# Fitting a minibinder to a Frankia RICIN domain

The surface this binder covers is a patch of short strands and their connecting loops on a RICIN domain-containing protein from Frankia. It offers tyrosine rings, arginines, polar amides and exposed backbone. The binder, 73 residues long, meets it mainly with its first and third helices.

Target sequence: MAHPTAPPPQRPAGPAVAAPPAVAAPAQGVLGRTFTDVATHSCLDSNAQGQVYTLGCNQGNYQHWVYAAGNDGVRLRNAQTNNCVGSRANPAPDGTRYQGTVYAIGCDGGAAQLWTTSSDGAGMTFRNAATGECLDSNADGRVYTQGCNHGDYQRWG

Starting binder: MFTEDEAHYILTEIGFDAAIGKPAKGLKDISAEEAKKLQKLVEEISPEEFQKALRDPKIALKILNELLKKVRK

Computed backbone of the complex, before any changes:
């Protein structure tokens, strides 16, 4: 029987370094931060399969992202899985499904995992380098990309 | 029947619906009943295997076709 609930919930907060160190800890642990959607107050989250969504904020490493800024943009690497957030445009939009997909897979240095950012004091936006679309969310916890629109669903803080 | 990119999109969306606790909805050429059965199968794919499909639309197409055969038997 498949679980009826959302995909793997965030585990209780990962311990500060001293406690149970053996649970899948990355070799080069890097402090991450959370990204909260300004419109929903939910935190960007991911799971082992690589889905990306928002969920009520918790202290777990699945909601922590190593924000690695470079000259050409940023990459968002999940502190628990070490996967990087990427996106692809919808190949054949229809009236029901038109937004780009967002997922997390192994970091590969490619443009689909590269985001350019801007900030306006209300929050940070992320525009995908491969597609030109902005990271977006909704009240259901979906995360996707669509045309950049200056709305609070596309602002992250 | 499906292109590689369509299969990638379909698997991603079905997995995403599962991730947020929503039943999958019908898609072009996939009935709502079939989509819900696919969703259960997608939830059971190992993280390692699903990530290969997310990276490579050719793998996504192979997986989607395999799962559809199971659903349509």
């Amino acid at each position: 029987m498949a679980h009826p609930t959302a995909p793997p919930p965030q585990r209780p907060a990962g311990p500060a370094v001293a406690a149970p160190p053996a649970v899948a800890a990355p070799a080069q642990g890097v402090l991450g931060r959370t990204f909260t959607d300004v419109a929903t107050h939910s935190c960007l989250d991911s799971n082992a399969q690589g889905q990306v969504y928002t969920l009520g904020c918790n202290q777990g490493n699945y909601q922590h992202w190593v924000y690695a800024a470079g000259n050409d943009g940023v990459r968002l690497r999940n502190a628990q899985t070490n996967n990087c957030v990427g996106s692809r445009a919808n190949p054949a939009p229809d009236g029901t499904r038109y937004q780009g997909t967002v997922y997390a897979i192994g970091c590969d240095g490619g443009a689909a995992q590269l985001w350019t950012t801007s900030s306006d004091g209300a929050g940070m936006t992320f525009r995908n380098a491969a597609t030109g679309e902005c990271l977006d969310s909704n009240a259901d916890g979906r995360v996707y990309t669509q045309g950049c629109n200056h709305g609070d669903y596309q602002r992250w803080g | 029947m499906f292109t590689e990119d369509e299969a990638h999109y379909i698997l991603t969306e079905i997995g995403f619906d599962a991730a947020i606790g929503k039943p999958a909805k019908g898609l072009k050429d996939i009935s709502a009943e079939e989509a819900k059965k696919l969703q259960k199968l997608v939830e059971e794919i190992s993280p390692e295997e699903f990530q290969k499909a997310l990276r490579d639309p050719k793998i996504a197409l192979k997986i989607l076709n395999e799962l559809l055969k199971k659903v349509r038997k």

Every structure here is computed, and every verdict on binding is derived from those structures rather than measured. Each variant is made from, and compared with, the working design, meaning the best so far. Mutations always refer to the binder.

## The two contact helices and the loops between them

Is Leu27Met/Ile45Leu/Gln51Glu/Arg55Lys an upgrade? No, it is predicted to be a large downgrade. In the starting design, loop residues Leu27 and Ile45 touch target Arg97 and Gln49. On helix 3, Gln51 and Arg55 hydrogen-bond to the backbone of target Ala104 and Gly106, and Arg55 forms a salt bridge with target Asp108. The variant cannot be placed reliably on the target. Glutamate lacks glutamine's hydrogen-bond donor, which may matter, but no single mutation can be blamed.

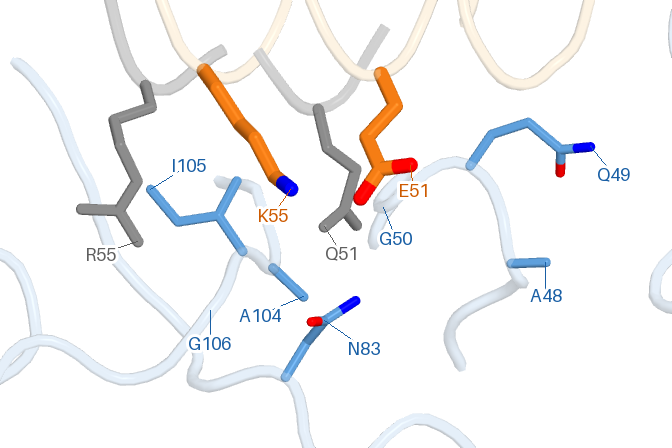
Gln51Glu and Arg55Lys near target Ala104, Ile105 and Gly106, with old side chains gray, new ones orange and target residues blue. Only one of the repeated predictions is pictured each time, with dashes for its possible hydrogen bonds; the text goes by what most predictions agree on, which may be fewer bonds.

After Tyr9Asp, how well does this binder bind? Probably far less well than before. Tyr9, on helix 1, hydrogen-bonds to target Asn90 and lies against Pro91 and Thr101. Aspartate trades all this for a salt bridge with target Arg97, and binder residues 20, 22 and 27 also lose contacts. A short, charged side chain seems a poor substitute for a ring here.

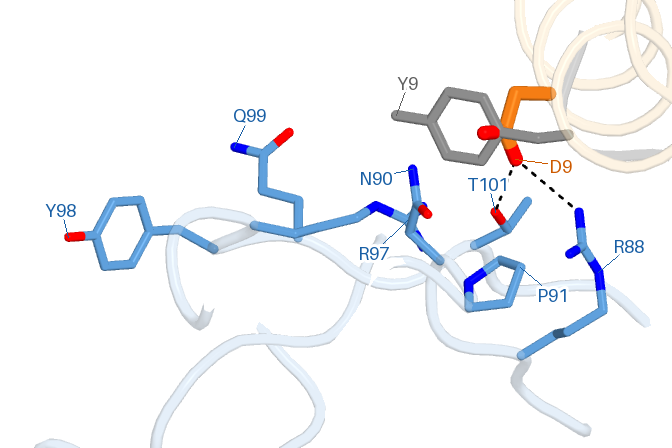
Tyr9Asp beside target Asn90, Pro91, Arg97 and Thr101.

If we make Asp17Glu/Ala19His/Gln51Asn/Arg55Lys, do we lose affinity? Yes, predicted affinity falls sharply. On helix 1, Glu17 preserves the salt bridge to target Arg142 and His19 adds a hydrogen bond to target Asn47, but Ile20 leaves target Tyr53 and Arg142. On helix 3, Asn51 still bonds to target backbone but leaves Ile105, while Lys55 gives up arginine's links to target Gly106 and Asp108. These losses plausibly outweigh the new bonds.

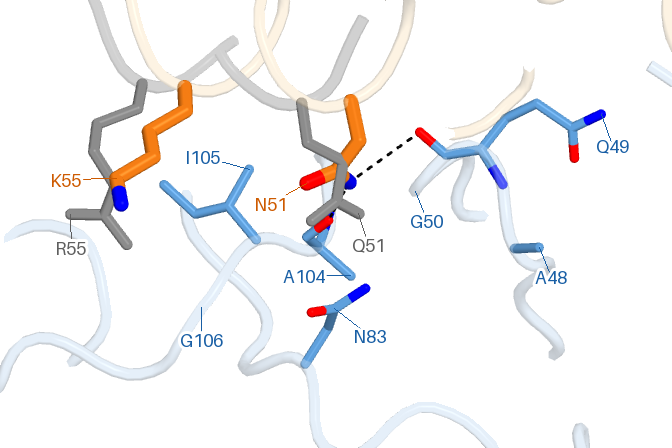
Gln51Asn and Arg55Lys with target Gln49, Ala104, Ile105 and Gly106.

Might the Pro47Gln variant be expected to bind the target more poorly? Yes, much poorer binding is expected. Both residues touch target Ala48, so the direct contact explains little. However, binder Val42 loses its backbone hydrogen bond to target Gln49, and Arg55 loses its bond to target Gly106. Proline's rigid ring may set the start of helix 3 and so position the contacts on either side.

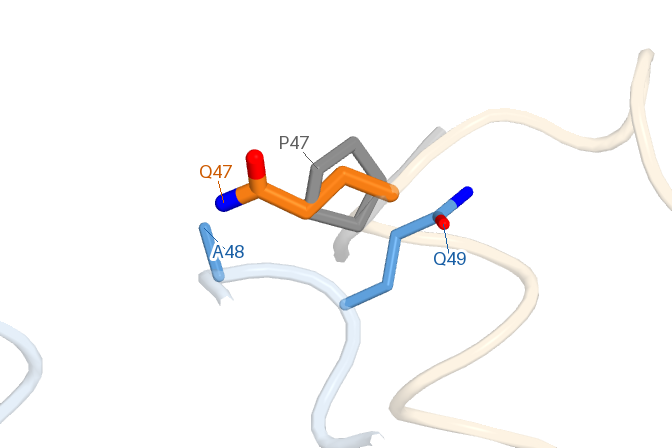
Pro47Gln next to target Ala48 and Gln49.

In which direction does Asp5Leu/Ala19Pro/Ile20Val/Lys22Ile shift affinity? Downward; predicted affinity drops steeply. Leu5 touches target Arg88 but cannot form aspartate's salt bridge. Residues 19 and 20 both leave target Tyr53, and residue 22 leaves target Asp140. The whole binder shifts, pulling Tyr9 off target Asn90 and Pro91. Proline may distort the end of helix 1, though its effect is not isolated.

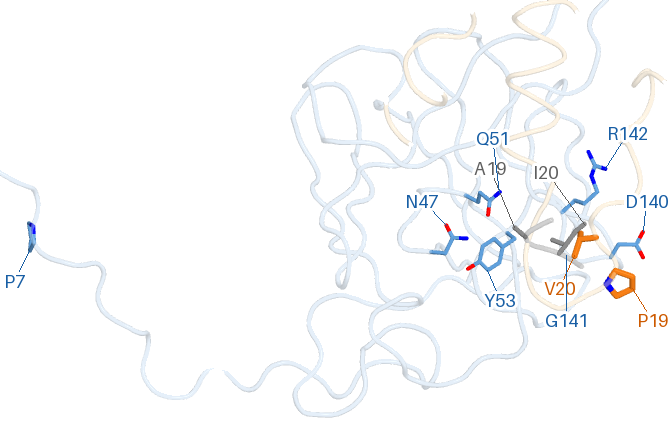
Ala19Pro and Ile20Val near target Gln51, Tyr53, Asp140 and Arg142.

## Around the target's Arg88 and Tyr103

Does Leu54Trp represent an improvement in binding? No, the prediction is a regression. Leu54, on helix 3, rests on target Gly50, Tyr103 and Ile105. Tryptophan keeps the latter two, spreads across target Gly86, Ser87 and Arg88, and hydrogen-bonds to Thr101. Meanwhile binder His8 leaves target Tyr103 and Tyr9 loses its bond to target Asn90. The bulky ring appears to gain its contacts at the expense of helix 1.

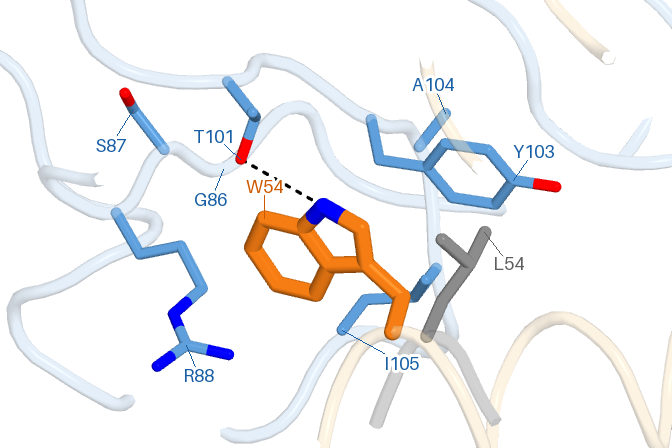
Leu54Trp among target Arg88, Thr101, Tyr103 and Ile105.

Is Asp5His an upgrade? No, it is a large downgrade in predicted binding. Histidine still touches target Pro91, but the salt bridge with target Arg88 disappears, as do binder Tyr9's contacts with target Asn90 and Pro91. Together with the earlier leucine, this suggests that an acid suits this end of helix 1.

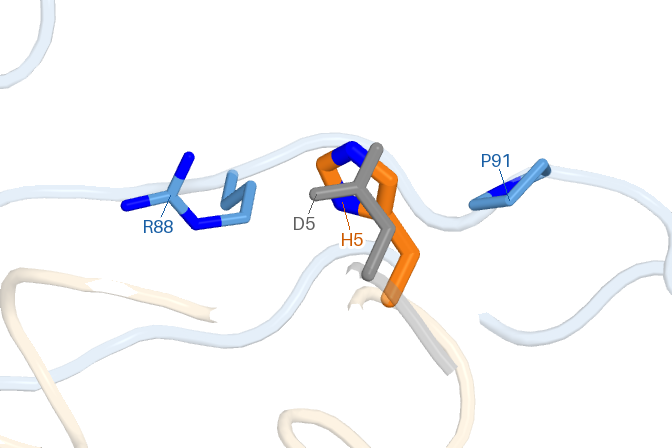
Asp5His facing target Arg88 and Pro91.

## Along the target's Gln49 to Tyr53

After Tyr9Glu/Phe16His/Glu43Ala/Phe50Trp, how well does this binder bind? Probably much less well. Phe16, on helix 1, lies against target Tyr53, Arg142 and Val143; histidine exchanges that packing for hydrogen bonds to target Gln51 and Val52. Glu9 keeps the bond to target Asn90 but, like Asp9, pairs with target Arg97. Trp50 adds a hydrogen bond to target Gln49, which residue 43 only grazes in either form. Lost packing or the acid at position 9 could be responsible.

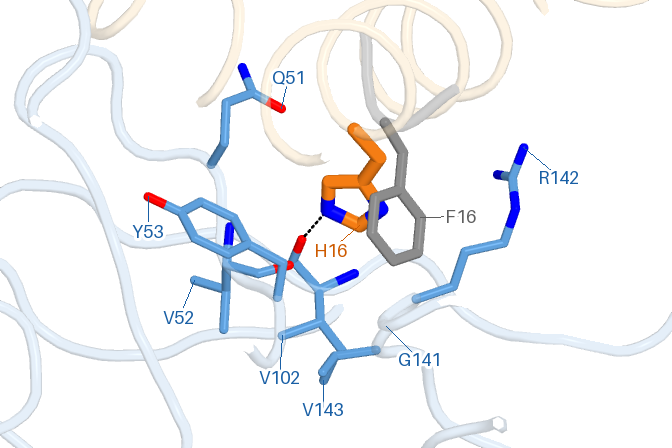
Phe16His with target Gln51, Val52, Tyr53, Arg142 and Val143.

If we make Phe16Met/Gly21Phe/Leu27Phe/Phe50Arg, do we lose affinity? Yes, the modelled loss is large. Met16 touches only target Gln51, abandoning phenylalanine's partners. In the loop, Phe21 scarcely reaches target Arg142 and Phe27 loses target Arg97. Arg50 bonds to the backbone of target Gln49, but binder Val42 and Ile45 both lose their bonds to that glutamine. The damage is too widespread to assign to one mutation.

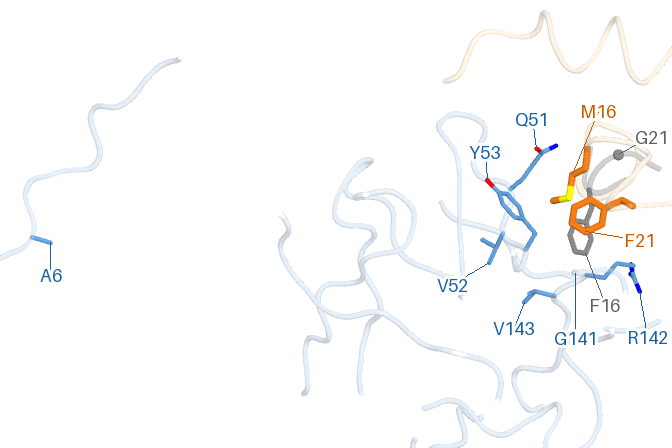
Phe16Met and Gly21Phe near target Gln51, Tyr53 and Arg142.

## The rim and the loop after helix 1

Might the Asp5Glu/Lys22Gly/Glu43Lys/Phe50Tyr variant be expected to bind more poorly? No; predicted binding is similar. Glu5 preserves the salt bridge with target Arg88, and Tyr50 stays on target Gln49 while adding a hydrogen bond to target Gln51. Gly22 gives up target Asp140, and Lys43 remains peripheral. Keeping the acid and the ring may explain the tolerance. Binder Tyr9 loses its bond to target Asn90 here too, so that loss need not be decisive. The starting sequence remains the working design.

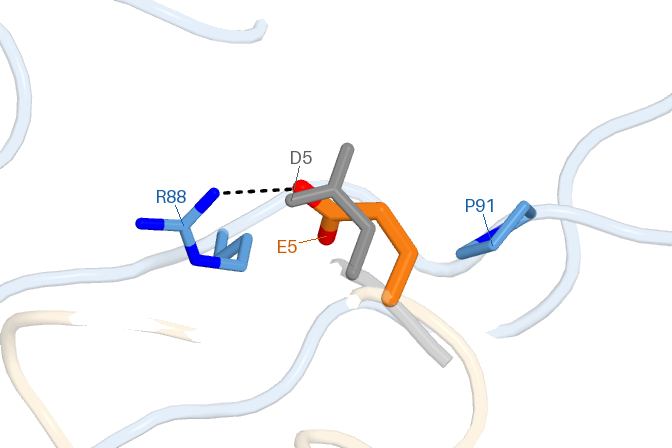
Asp5Glu beside target Arg88 and Pro91.

Which way does Lys22Ser shift affinity? Upward; predicted affinity rises. Lysine in this loop rests against target Asp140, whereas serine only brushes target Arg142. The contacts do not explain the gain. Removing a positive charge near that arginine might help, although the variants with glycine or isoleucine here, each carrying other mutations, showed no benefit. Ser22 joins the working design.

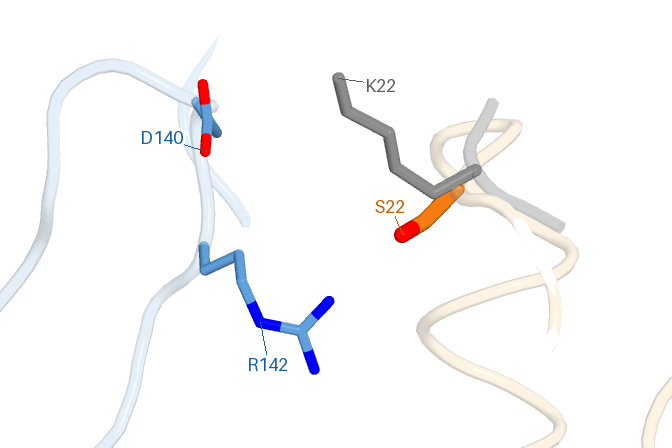
Lys22Ser near target Asp140 and Arg142.

## The face of helix 1

Does Thr12Leu/Ala19Lys/Ser22Pro/Pro47Glu represent an improvement in binding? No, it is a severe regression by prediction. Thr12 and Ala19 are small residues lying against target Thr101 and Tyr53 respectively, Ser22 sits at the rim, and Pro47 touches target Ala48. No dependable complex emerges, so there are no new contacts to examine. Crowding along helix 1 is possible, and replacing Pro47 has already been costly by itself.

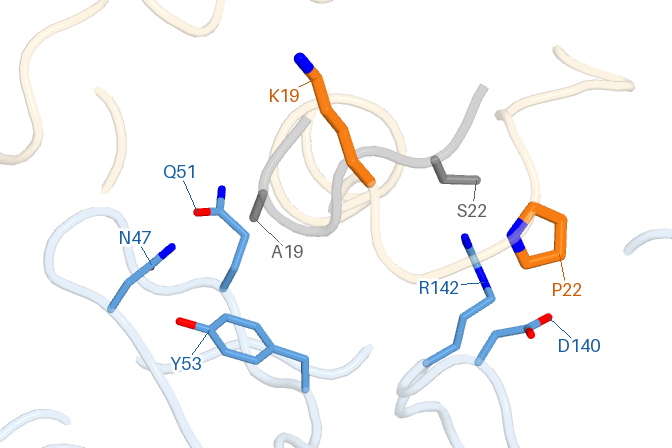
Ala19Lys and Ser22Pro, laid onto the working design's pose, near target Tyr53, Asp140 and Arg142.

Is Glu6Phe/Phe16Asn/Leu27Arg/Pro57Phe an upgrade? No, the computed result is a large downgrade. In the working design, Glu6 touches target Pro91, Phe16 meets target Val52, Tyr53 and Arg142, and Leu27 and Pro57 lie against target Arg97 and Arg88. Again the binder's placement is uncertain. Arg27 might repel target Arg97, and Asn16 may be too short for its site, but neither idea is tested alone.

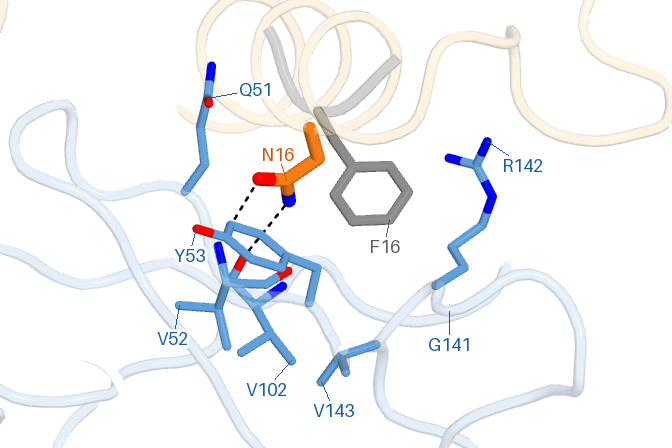
Phe16Asn with target Val52, Tyr53 and Arg142.

After His8Val/Tyr9His/Thr12Val/Phe16Gln, how well does this binder bind? Probably better than before. Gln16 leaves target Tyr53, but its side chain hydrogen-bonds to the backbone of target Val52 and Val143 while staying against Arg142. Its amide seems to have the reach to bridge two strands. His9 keeps a ring at target Asn90 and bonds to both Asn90 and Thr101. Val12 extends threonine's contact with target Thr101 to Tyr103, while Val8 largely withdraws from target Arg88 and Tyr103. The credit belongs to the set, and all four enter the working design.

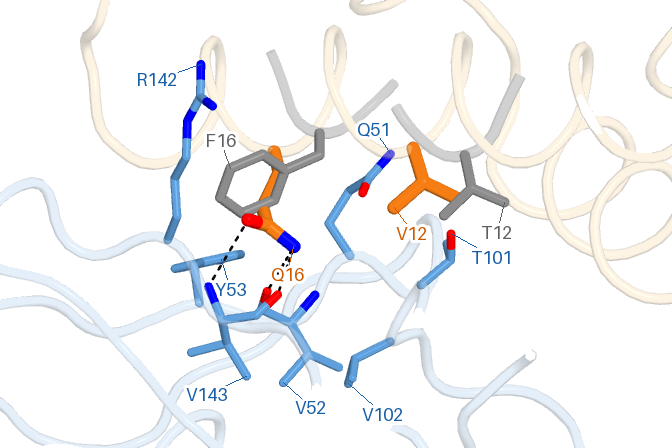
Phe16Gln and Thr12Val with target Val52, Thr101, Arg142 and Val143.

## Where the helices meet the target's Tyr103 and Arg142

If we make Leu54Gln, do we lose affinity? No, predicted affinity is kept. Glutamine retains leucine's contacts with target Tyr103 and Ile105, and a backbone hydrogen bond with target Arg88 appears. Binder Asp5 and Glu13 lose their salt bridges to target Arg88 and Arg142, so neither bridge looks indispensable. Moderate size may matter more at position 54 than hydrophobicity. The working design keeps leucine.

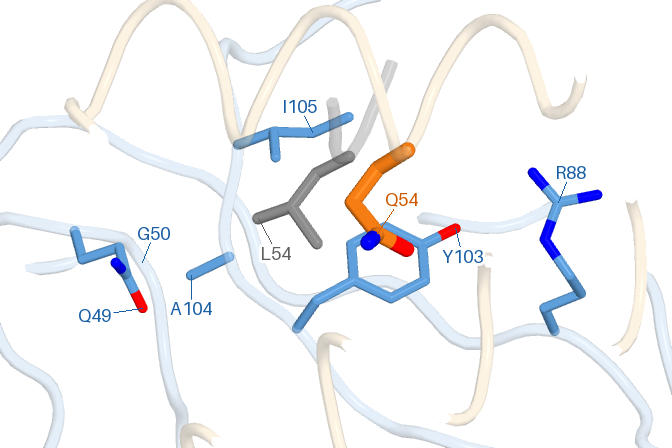
Leu54Gln near target Arg88, Tyr103 and Ile105.

Might the Gly15Arg/Asp17Arg/Val42Pro/Leu54Pro variant be expected to bind more poorly? Yes, far poorer binding is expected. Arg17 replaces a salt bridge to target Arg142 with a like charge. Arg15 settles against target Gln51, and binder Gln16 loses its backbone bond to that residue. Pro42 loses valine's bond to target Gln49. Pro54 still touches target Tyr103 and Ile105 but may strain helix 3. Repulsion and backbone disruption are both plausible causes.

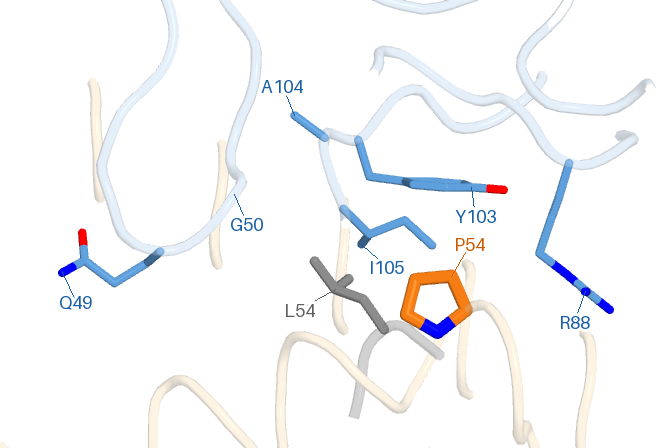
Leu54Pro with target Arg88, Tyr103 and Ile105.

## What the target wants

The best design overall carries His8Val/Tyr9His/Thr12Val/Phe16Gln/Lys22Ser. Its interface is modelled with confidence, and it is predicted to bind far better than the starting design.

Final binder: MFTEDEAVHILVEIGQDAAIGSPAKGLKDISAEEAKKLQKLVEEISPEEFQKALRDPKIALKILNELLKKVRK

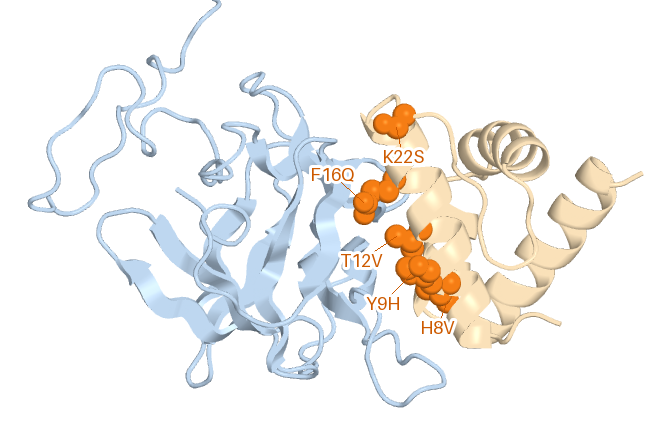
The whole final complex, with the target pale blue, the binder pale orange and side chains that differ from the start as orange spheres.

Along helix 1, the predictions favor acids facing the target's arginines: position 5 at Arg88, and positions 13 and 17 at Arg142. Between them they favor a combination of a hydrogen-bonding ring at 9, valines at 8 and 12, and a glutamine at 16 that reaches the target's backbone. Ala19 and Ile20 supply nonpolar contact with target Tyr53, and serine is preferred to lysine at 22.

On the other side, the favored design keeps the backbone bonds from residues 42 and 45 to target Gln49, proline at 47 and an aromatic ring at 50. Binder Gln51 bonds to target backbone and, with Arg55 and a medium-sized residue at 54, covers target Ile105.

The clearest things to avoid, each predicted to hurt on its own, are histidine at 5, aspartate at 9, glutamine at 47 and tryptophan at 54. Prolines within helices and a positive charge facing target Arg142 are also suspect, though they appear here only alongside other mutations. An added hydrogen bond or salt bridge seems to be worth little when it displaces the contacts around it.